# A helical minibinder against the ATP synthase epsilon chain

The starting design is a 72-residue minibinder whose three helices lie across the ATP synthase epsilon chain from Clostridium. Every structure and every change in binding described here comes from computation, with nothing measured.

Target sequence: MSKKYTLKIITPDRELFEGEVSKTVIPTNDGNIEIYANHTPITVITVPNKTEFVDEAENKKILFTSSGVVTFNDGMLTFCCESGEWPEEIDIARAEDAKMRAENRIKDSSKFDEKRAKLALSRALVRIDIKNNL

Starting binder sequence: LGEEIIERLKRRFERFAKRLSKKEAKAFIKYADKKLKEFKEAVEKAEAMGEETAKELLLSDLDDIKDEEEPQ

Predicted complex (target, then binder):
Amino acid sequence: MSKKYTLKIITPDRELFEGEVSKTVIPTNDGNIEIYANHTPITVITVPNKTEFVDEAENKKILFTSSGVVTFNDGMLTFCCESGEWPEEIDIARAEDAKMRAENRIKDSSKFDEKRAKLALSRALVRIDIKNNL
Amino acid sequence: LGEEIIERLKRRFERFAKRLSKKEAKAFIKYADKKLKEFKEAVEKAEAMGEETAKELLLSDLDDIKDEEEPQ
């Protein structure tokens, strides 16, 4: 029986999830970090990606999460993300539009901040990938 | 101009703080301060380049905000 801990995923507007989990995979600049109940305390900044966890029923769950911060301590993993969407909430048409706008900004890098445009592209691509692989 | 958008970001980060324990808020406040500083620098750079360039940069940041604020 895997040891469990509490995962809380929130945005400014709502709570996306709160429950016991055995594993959460956190996307960071340096790659994914897997958090099990025995992990040492950690605070890390996240990047836009799909976030996955294994819930109490041993079901694997996936959602889109944007940039944010994760804190794990005292058996509580709190994932504060600026936005997050379950796969069924993702608007594929909107994500395709965001992709196109980001691509255009990258092409005109003399006018636009390339780093911010690449982040916007990454958010769009992750949303599309999640939706296409349902 | 950019001040309105900066204030909207501050309000959004304040909504996070209401959902967090004191310990969690400490880490989030550091994240929020970093993001606000980076955005203020982007606004200053855009304004120094001229009004049209600032408008284009703010439209780019509005797309980011839309992704994070608007449902559907």

From helix 1, binder F16 rests on target I10, T11, P12, C80 and C81, where a loop joins the target's sheet. Helix 2 sets F28 and Y31 against target V69. Helix 3 faces the target's helices, pairing binder D61, D63, D64 and D67 with target R116, R101, R123 and R94, respectively.

Each variant is compared with the baseline, the best design up to that point.

## The border of the sheet and the basic helices

The first variant combines F13->Y and F39->M, and it ranks far better than the start. Binder F13 only grazes target E82, whereas tyrosine lies against it and donates a hydrogen bond, a natural match for a carboxylate. Binder M39 keeps little of the contact that F39 makes with target R116. The new hydrogen bond is a plausible source of the gain, although neither mutation is tested alone. Both enter the baseline.

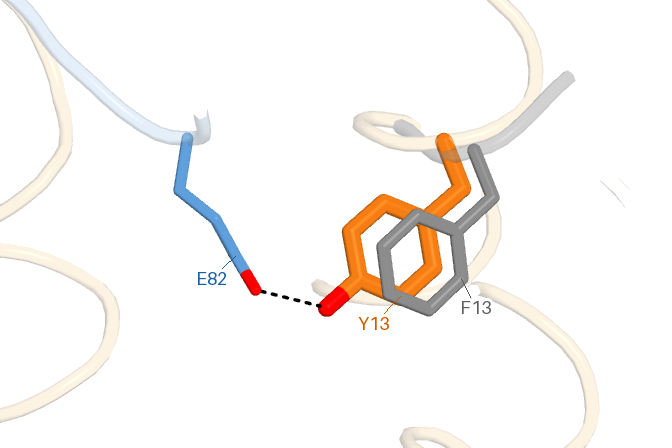
F13->Y beside target E82, with the old side chain in gray, the new one in orange and the target in blue. Throughout, dashed lines are the polar contacts of just the one model drawn; the text follows the consensus of the predictions, so the two can differ.

E56->D with E69->W is predicted to impair binding severely. Binder E56 reaches target K111 and F112; the shorter aspartate stays on F112 but moves its salt bridge from K111 to R105. In the binder's tail, E69 has a backbone hydrogen bond to target R94, and tryptophan finds no lasting partner. Either loss could matter, and the baseline stands.

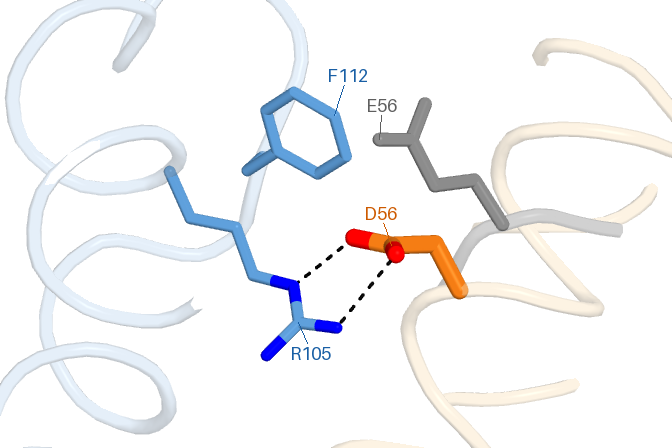
E56->D near target R105 and F112, with the old binder laid onto the new pose.

The variant carrying F28->Y and D67->L ranks far worse and is set aside. Binder F28 lightly brushes target V69 and C80, while tyrosine settles onto C80. Leucine at binder position 67 gives up a salt bridge to target R101, and the whole pose shifts. A hydroxyl may be unwelcome on this nonpolar patch, but its effect cannot be separated from that of the leucine.

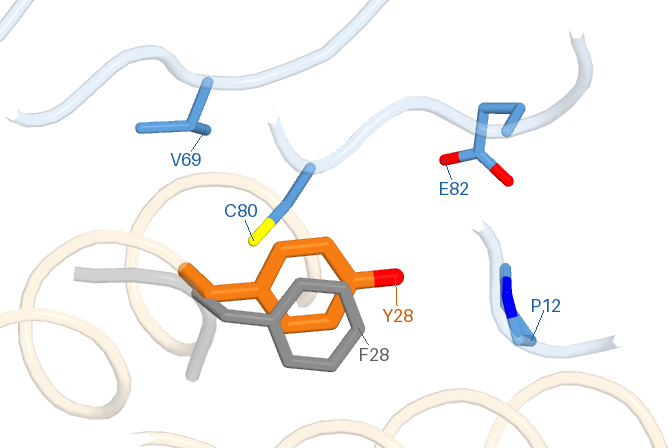
F28->Y among target P12, V69, C80 and E82.

With A54->S and P71->E, the design is predicted to bind much more weakly, so neither is kept. Binder position 54 has no stable contact as alanine or serine. Binder P71 leans on target R94, and glutamate loses that contact despite its complementary charge. Proline's rigidity may hold the tail in place, and serine may also destabilize helix 3.

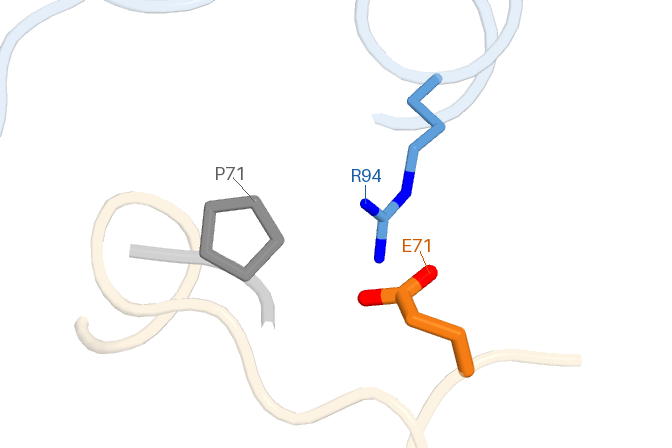
P71->E near target R94, with the old binder superposed on the new pose.

L57->F and S60->E together also rank far worse. Binder L57 touches target K111 and F112, while phenylalanine leaves K111 and spreads over R105, F112, R116 and A117. Binder position 60 trades packing against target R105 and F112 for salt bridges to R101 and R105. These contacts look favorable and do not readily explain the result, though the bridge from binder E56 to target K111 disappears. The baseline is unchanged.

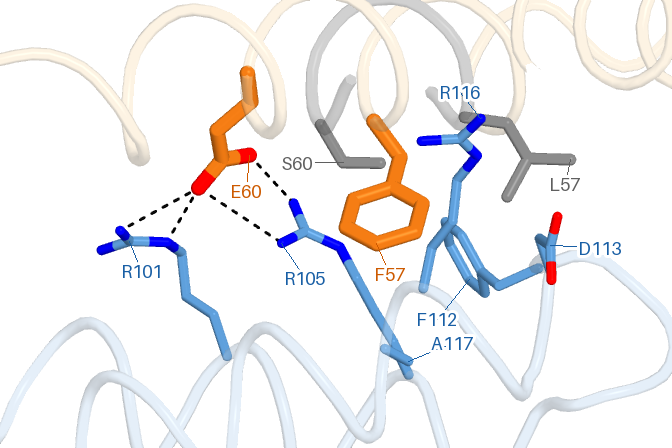
L57->F and S60->E near target R101, R105, F112 and R116, with the old binder laid onto the new pose.

## The binder's tail and its first and third helices

The pair L59->Q and E70->P is predicted to improve binding. Binder E70 forms a salt bridge with target R14 but also sits close to the like charge of target D13. Proline gives up the bridge and touches D13 without repulsion, and it may stiffen the tail too. Elsewhere, binder D67 gains a bridge to target R123. Binder position 59 has no persistent target contact in either form, so any contribution from it is probably indirect. Both mutations are carried forward.

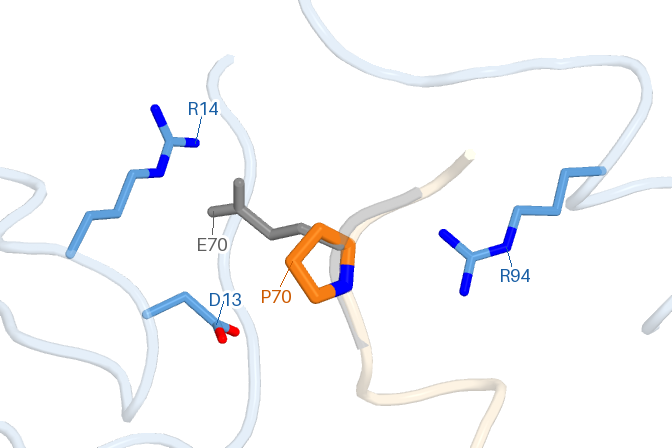
E70->P alongside target D13, R14 and R94.

A27->N with E56->W ranks far below this new baseline and is dropped. Asparagine at binder position 27 rests on target T43, which alanine only skims. Tryptophan lies against target R105 and A117 but cannot replace the salt bridge from binder E56 to target K111, and binder T53 and L57 lose K111 as well. Together with the aspartate variant, this suggests that position 56 needs both the charge and the reach of glutamate.

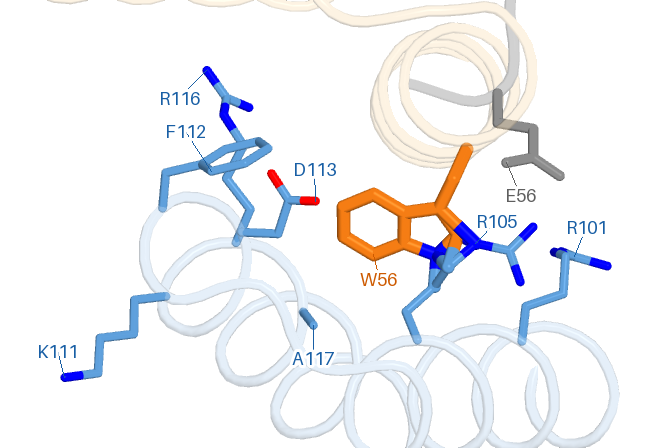
E56->W amid target R105, K111, F112 and A117.

Combining F16->L and D67->G leaves predicted binding about the same. Leucine retains the phenylalanine's contacts with target I10, T11, P12 and C80, missing only C81, so an aromatic ring seems dispensable here. Glycine exchanges the salt bridge to target R123 for a backbone hydrogen bond to target R94. With no clear gain, neither mutation is adopted.

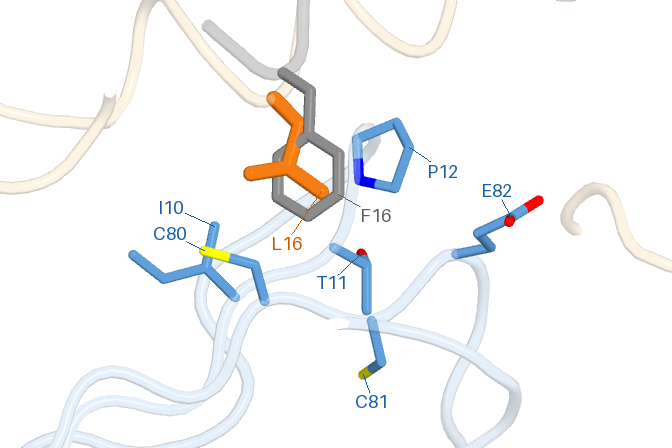
F16->L facing target I10, T11, P12, C80 and C81.

R19->M and D67->Y bring a large predicted loss of binding, and the baseline holds. Methionine stays on target I10 and P12 but lacks the arginine's contact with R14 and its hydrogen bond to the T11 backbone. Tyrosine abandons the bridge to target R123 and lies along R94, A98 and R127. Since glycine is tolerated at binder position 67 while leucine and tyrosine both appear in poor variants, uncharged bulk may cost more there than loss of charge alone.

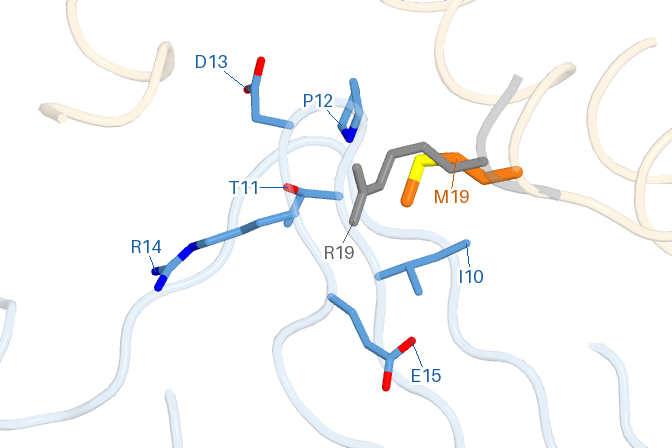
R19->M beside the target segment from I10 to E15.

A variant with L57->Y and D64->E ranks far worse and is not retained. Tyrosine keeps the leucine's contact with target F112 but loses K111. Binder D64 bridges target R105, R116 and R123, whereas the longer glutamate engages S83, R123 and R127, and binder D67 loses its bridge to R123. The placement of the charge may therefore matter, although the ring at position 57 could equally be responsible.

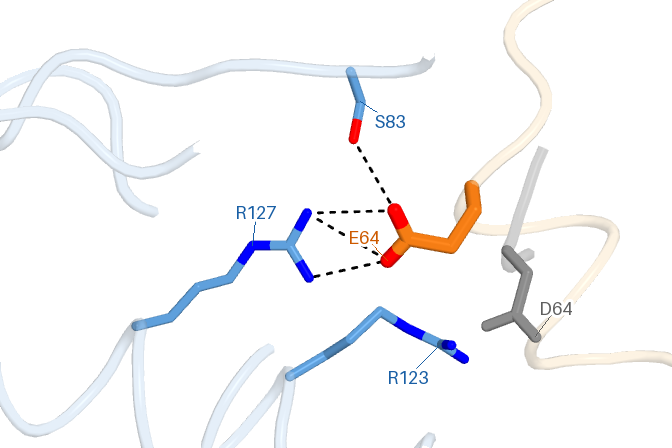
D64->E near target S83, R123 and R127, with the old binder superposed on the new pose.

## The hydrophobic face of the sheet

Y31->R with L57->T is predicted to bind far more weakly and is discarded. In the baseline, binder Y31 covers target I45, G68 and V69 and hydrogen-bonds to E82, while binder L57 sits on target K111 and F112. The variant cannot be placed reliably on the target, so its contacts are unknown. A charge on the nonpolar sheet is a likely liability, and threonine is both smaller than leucine and less suited to a helix.

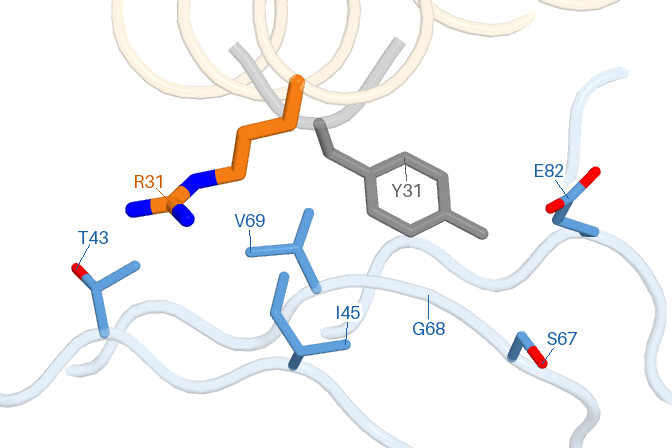
Y31->R near target I45, G68, V69 and E82, with the variant laid onto the baseline's pose.

F16->N and F28->R likewise rank far worse, leaving the baseline in place. Again the prediction yields no trustworthy binding arrangement. Binder F16 ordinarily covers the patch around target I10, P12 and C80, with binder F28 nearby at target V69 and C80. Burying an amide and a guanidinium there would presumably strip them of water with little compensation.

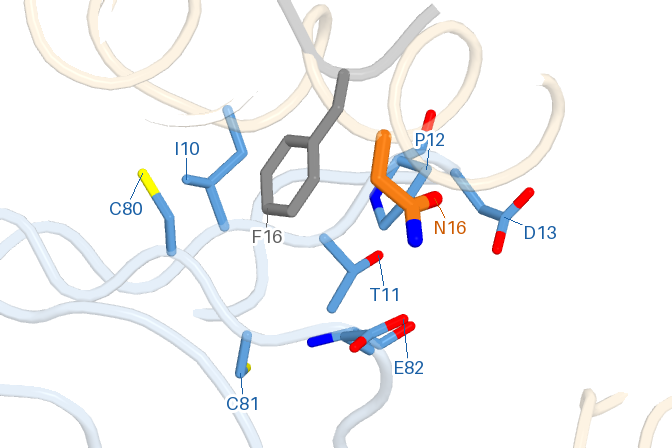
F16->N near target I10, P12, C80 and C81, with the variant superposed on the baseline's pose.

With F16->M and D61->L, the design is predicted to bind more tightly. Methionine, flexible and nonpolar, preserves the phenylalanine's contacts with target I10, T11, P12, C80 and C81, and binder F28 now sits more firmly on C80. Leucine replaces the salt bridge to target R116 with packing against the same residue, a reminder that arginine offers a hydrocarbon stem as well as a charge. Either mutation may supply the gain, and both join the baseline.

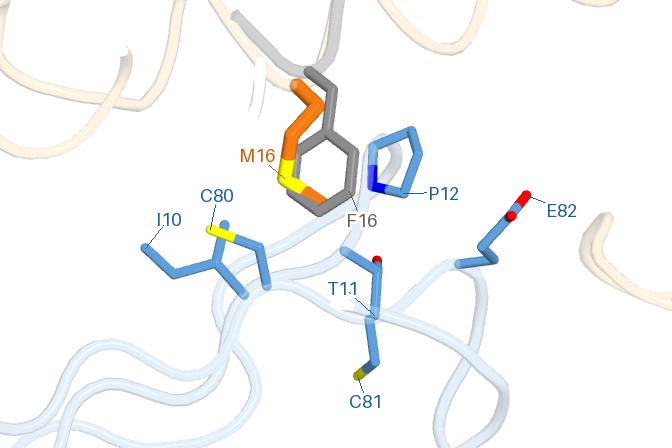
F16->M facing target I10, T11, P12, C80 and C81.

The variant with K23->E and Y31->L ranks about level with the baseline and is not taken up. Reversing the charge at binder position 23 removes its salt bridge to target D74. Leucine holds target G68 and V69 but lacks the tyrosine's contacts with I45 and E82; a new bridge from binder K35 to target E82 may compensate. Set beside the arginine variant, this suggests that nonpolar cover matters more at position 31 than the hydroxyl does.

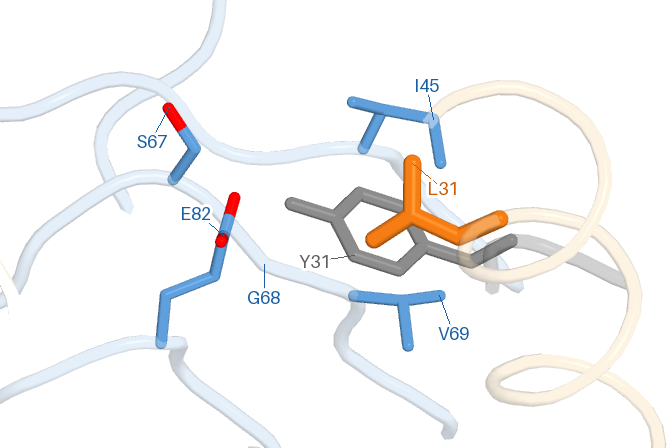
Y31->L over target I45, G68, V69 and E82.

## The rim of the interface

S21->N and K66->L make no appreciable difference to predicted binding, and neither is kept. Binder position 21 lies in a loop and has no regular target partner before or after. Binder position 66 hydrogen-bonds to target R94 through its backbone, which leucine provides just as lysine does.

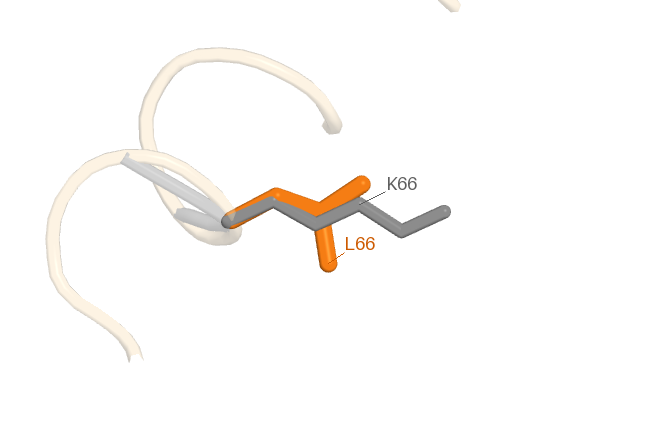
K66->L, with no target residue near enough to be drawn.

R19->F together with A42->E ranks essentially the same, so the baseline remains. Phenylalanine loses the arginine's hydrogen bonds to the backbone of target P12 and D13 but lies against I10, D13 and R14, which may make up the difference. Binder A42 scarcely reaches target R116; glutamate makes fuller contact but approaches the like charge of target D113, so its effects may cancel.

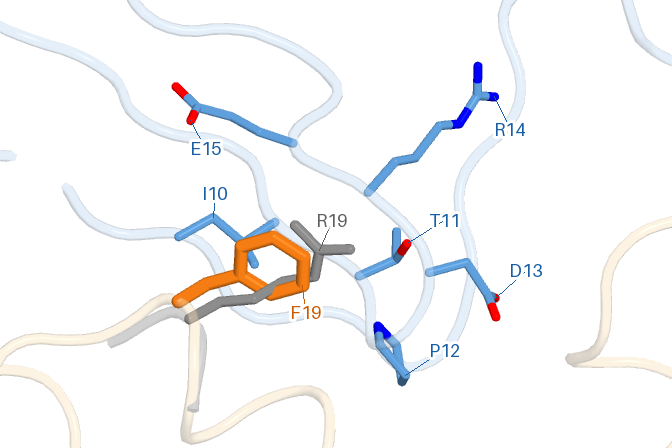
R19->F beside target I10, P12, D13 and R14.

## The interface as a whole

The best design carries F13->Y, F16->M, F39->M, L59->Q, D61->L and E70->P. It ranks far better than the start, and its interface is predicted with confidence.

Final binder sequence: LGEEIIERLKRRYERMAKRLSKKEAKAFIKYADKKLKEMKEAVEKAEAMGEETAKELLQSLLDDIKDEEPPQ

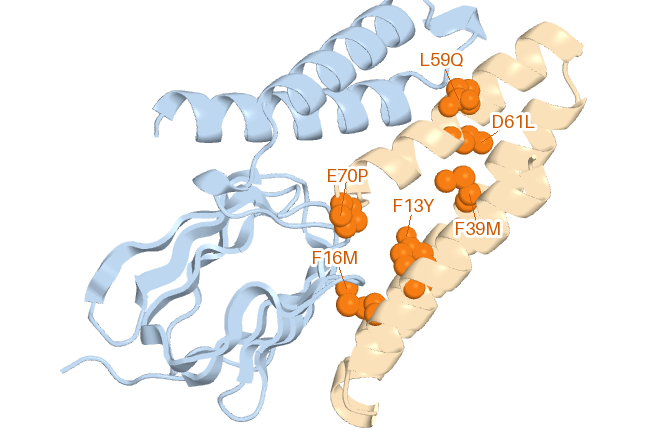
The final complex, with the target in pale blue, the binder in pale orange and the side chains that differ from the start as orange spheres.

Because the mutations come in pairs, preferences at single positions are inferences. On the target's sheet, the predictions favor nonpolar cover: methionine, phenylalanine or leucine at binder position 16 over target I10, P12 and C80, phenylalanine at 28, and tyrosine or leucine at 31 over target G68 and V69. At the border of this patch, they favor binder Y13 as a hydrogen-bond donor to target E82.

Along the target's basic helices, they favor well-placed acids interspersed with leucines. Binder E56 pairs with target K111, and binder D63, D64 and D67 meet the cluster of target R101, R105, R116 and R123. Binder L57 rests on target K111 and F112, and binder L61 on target R116. In the tail, binder P70 and P71 suit target D13 and R94.

The predictions tolerate the changes tried at binder positions 21, 23, 42 and 66. They argue against asparagine at 16, arginine at 28 or 31, a hydroxyl at 28, bulky uncharged residues at 67, and the replacements tried for E56 and L57, even where a substitution appears to add contacts.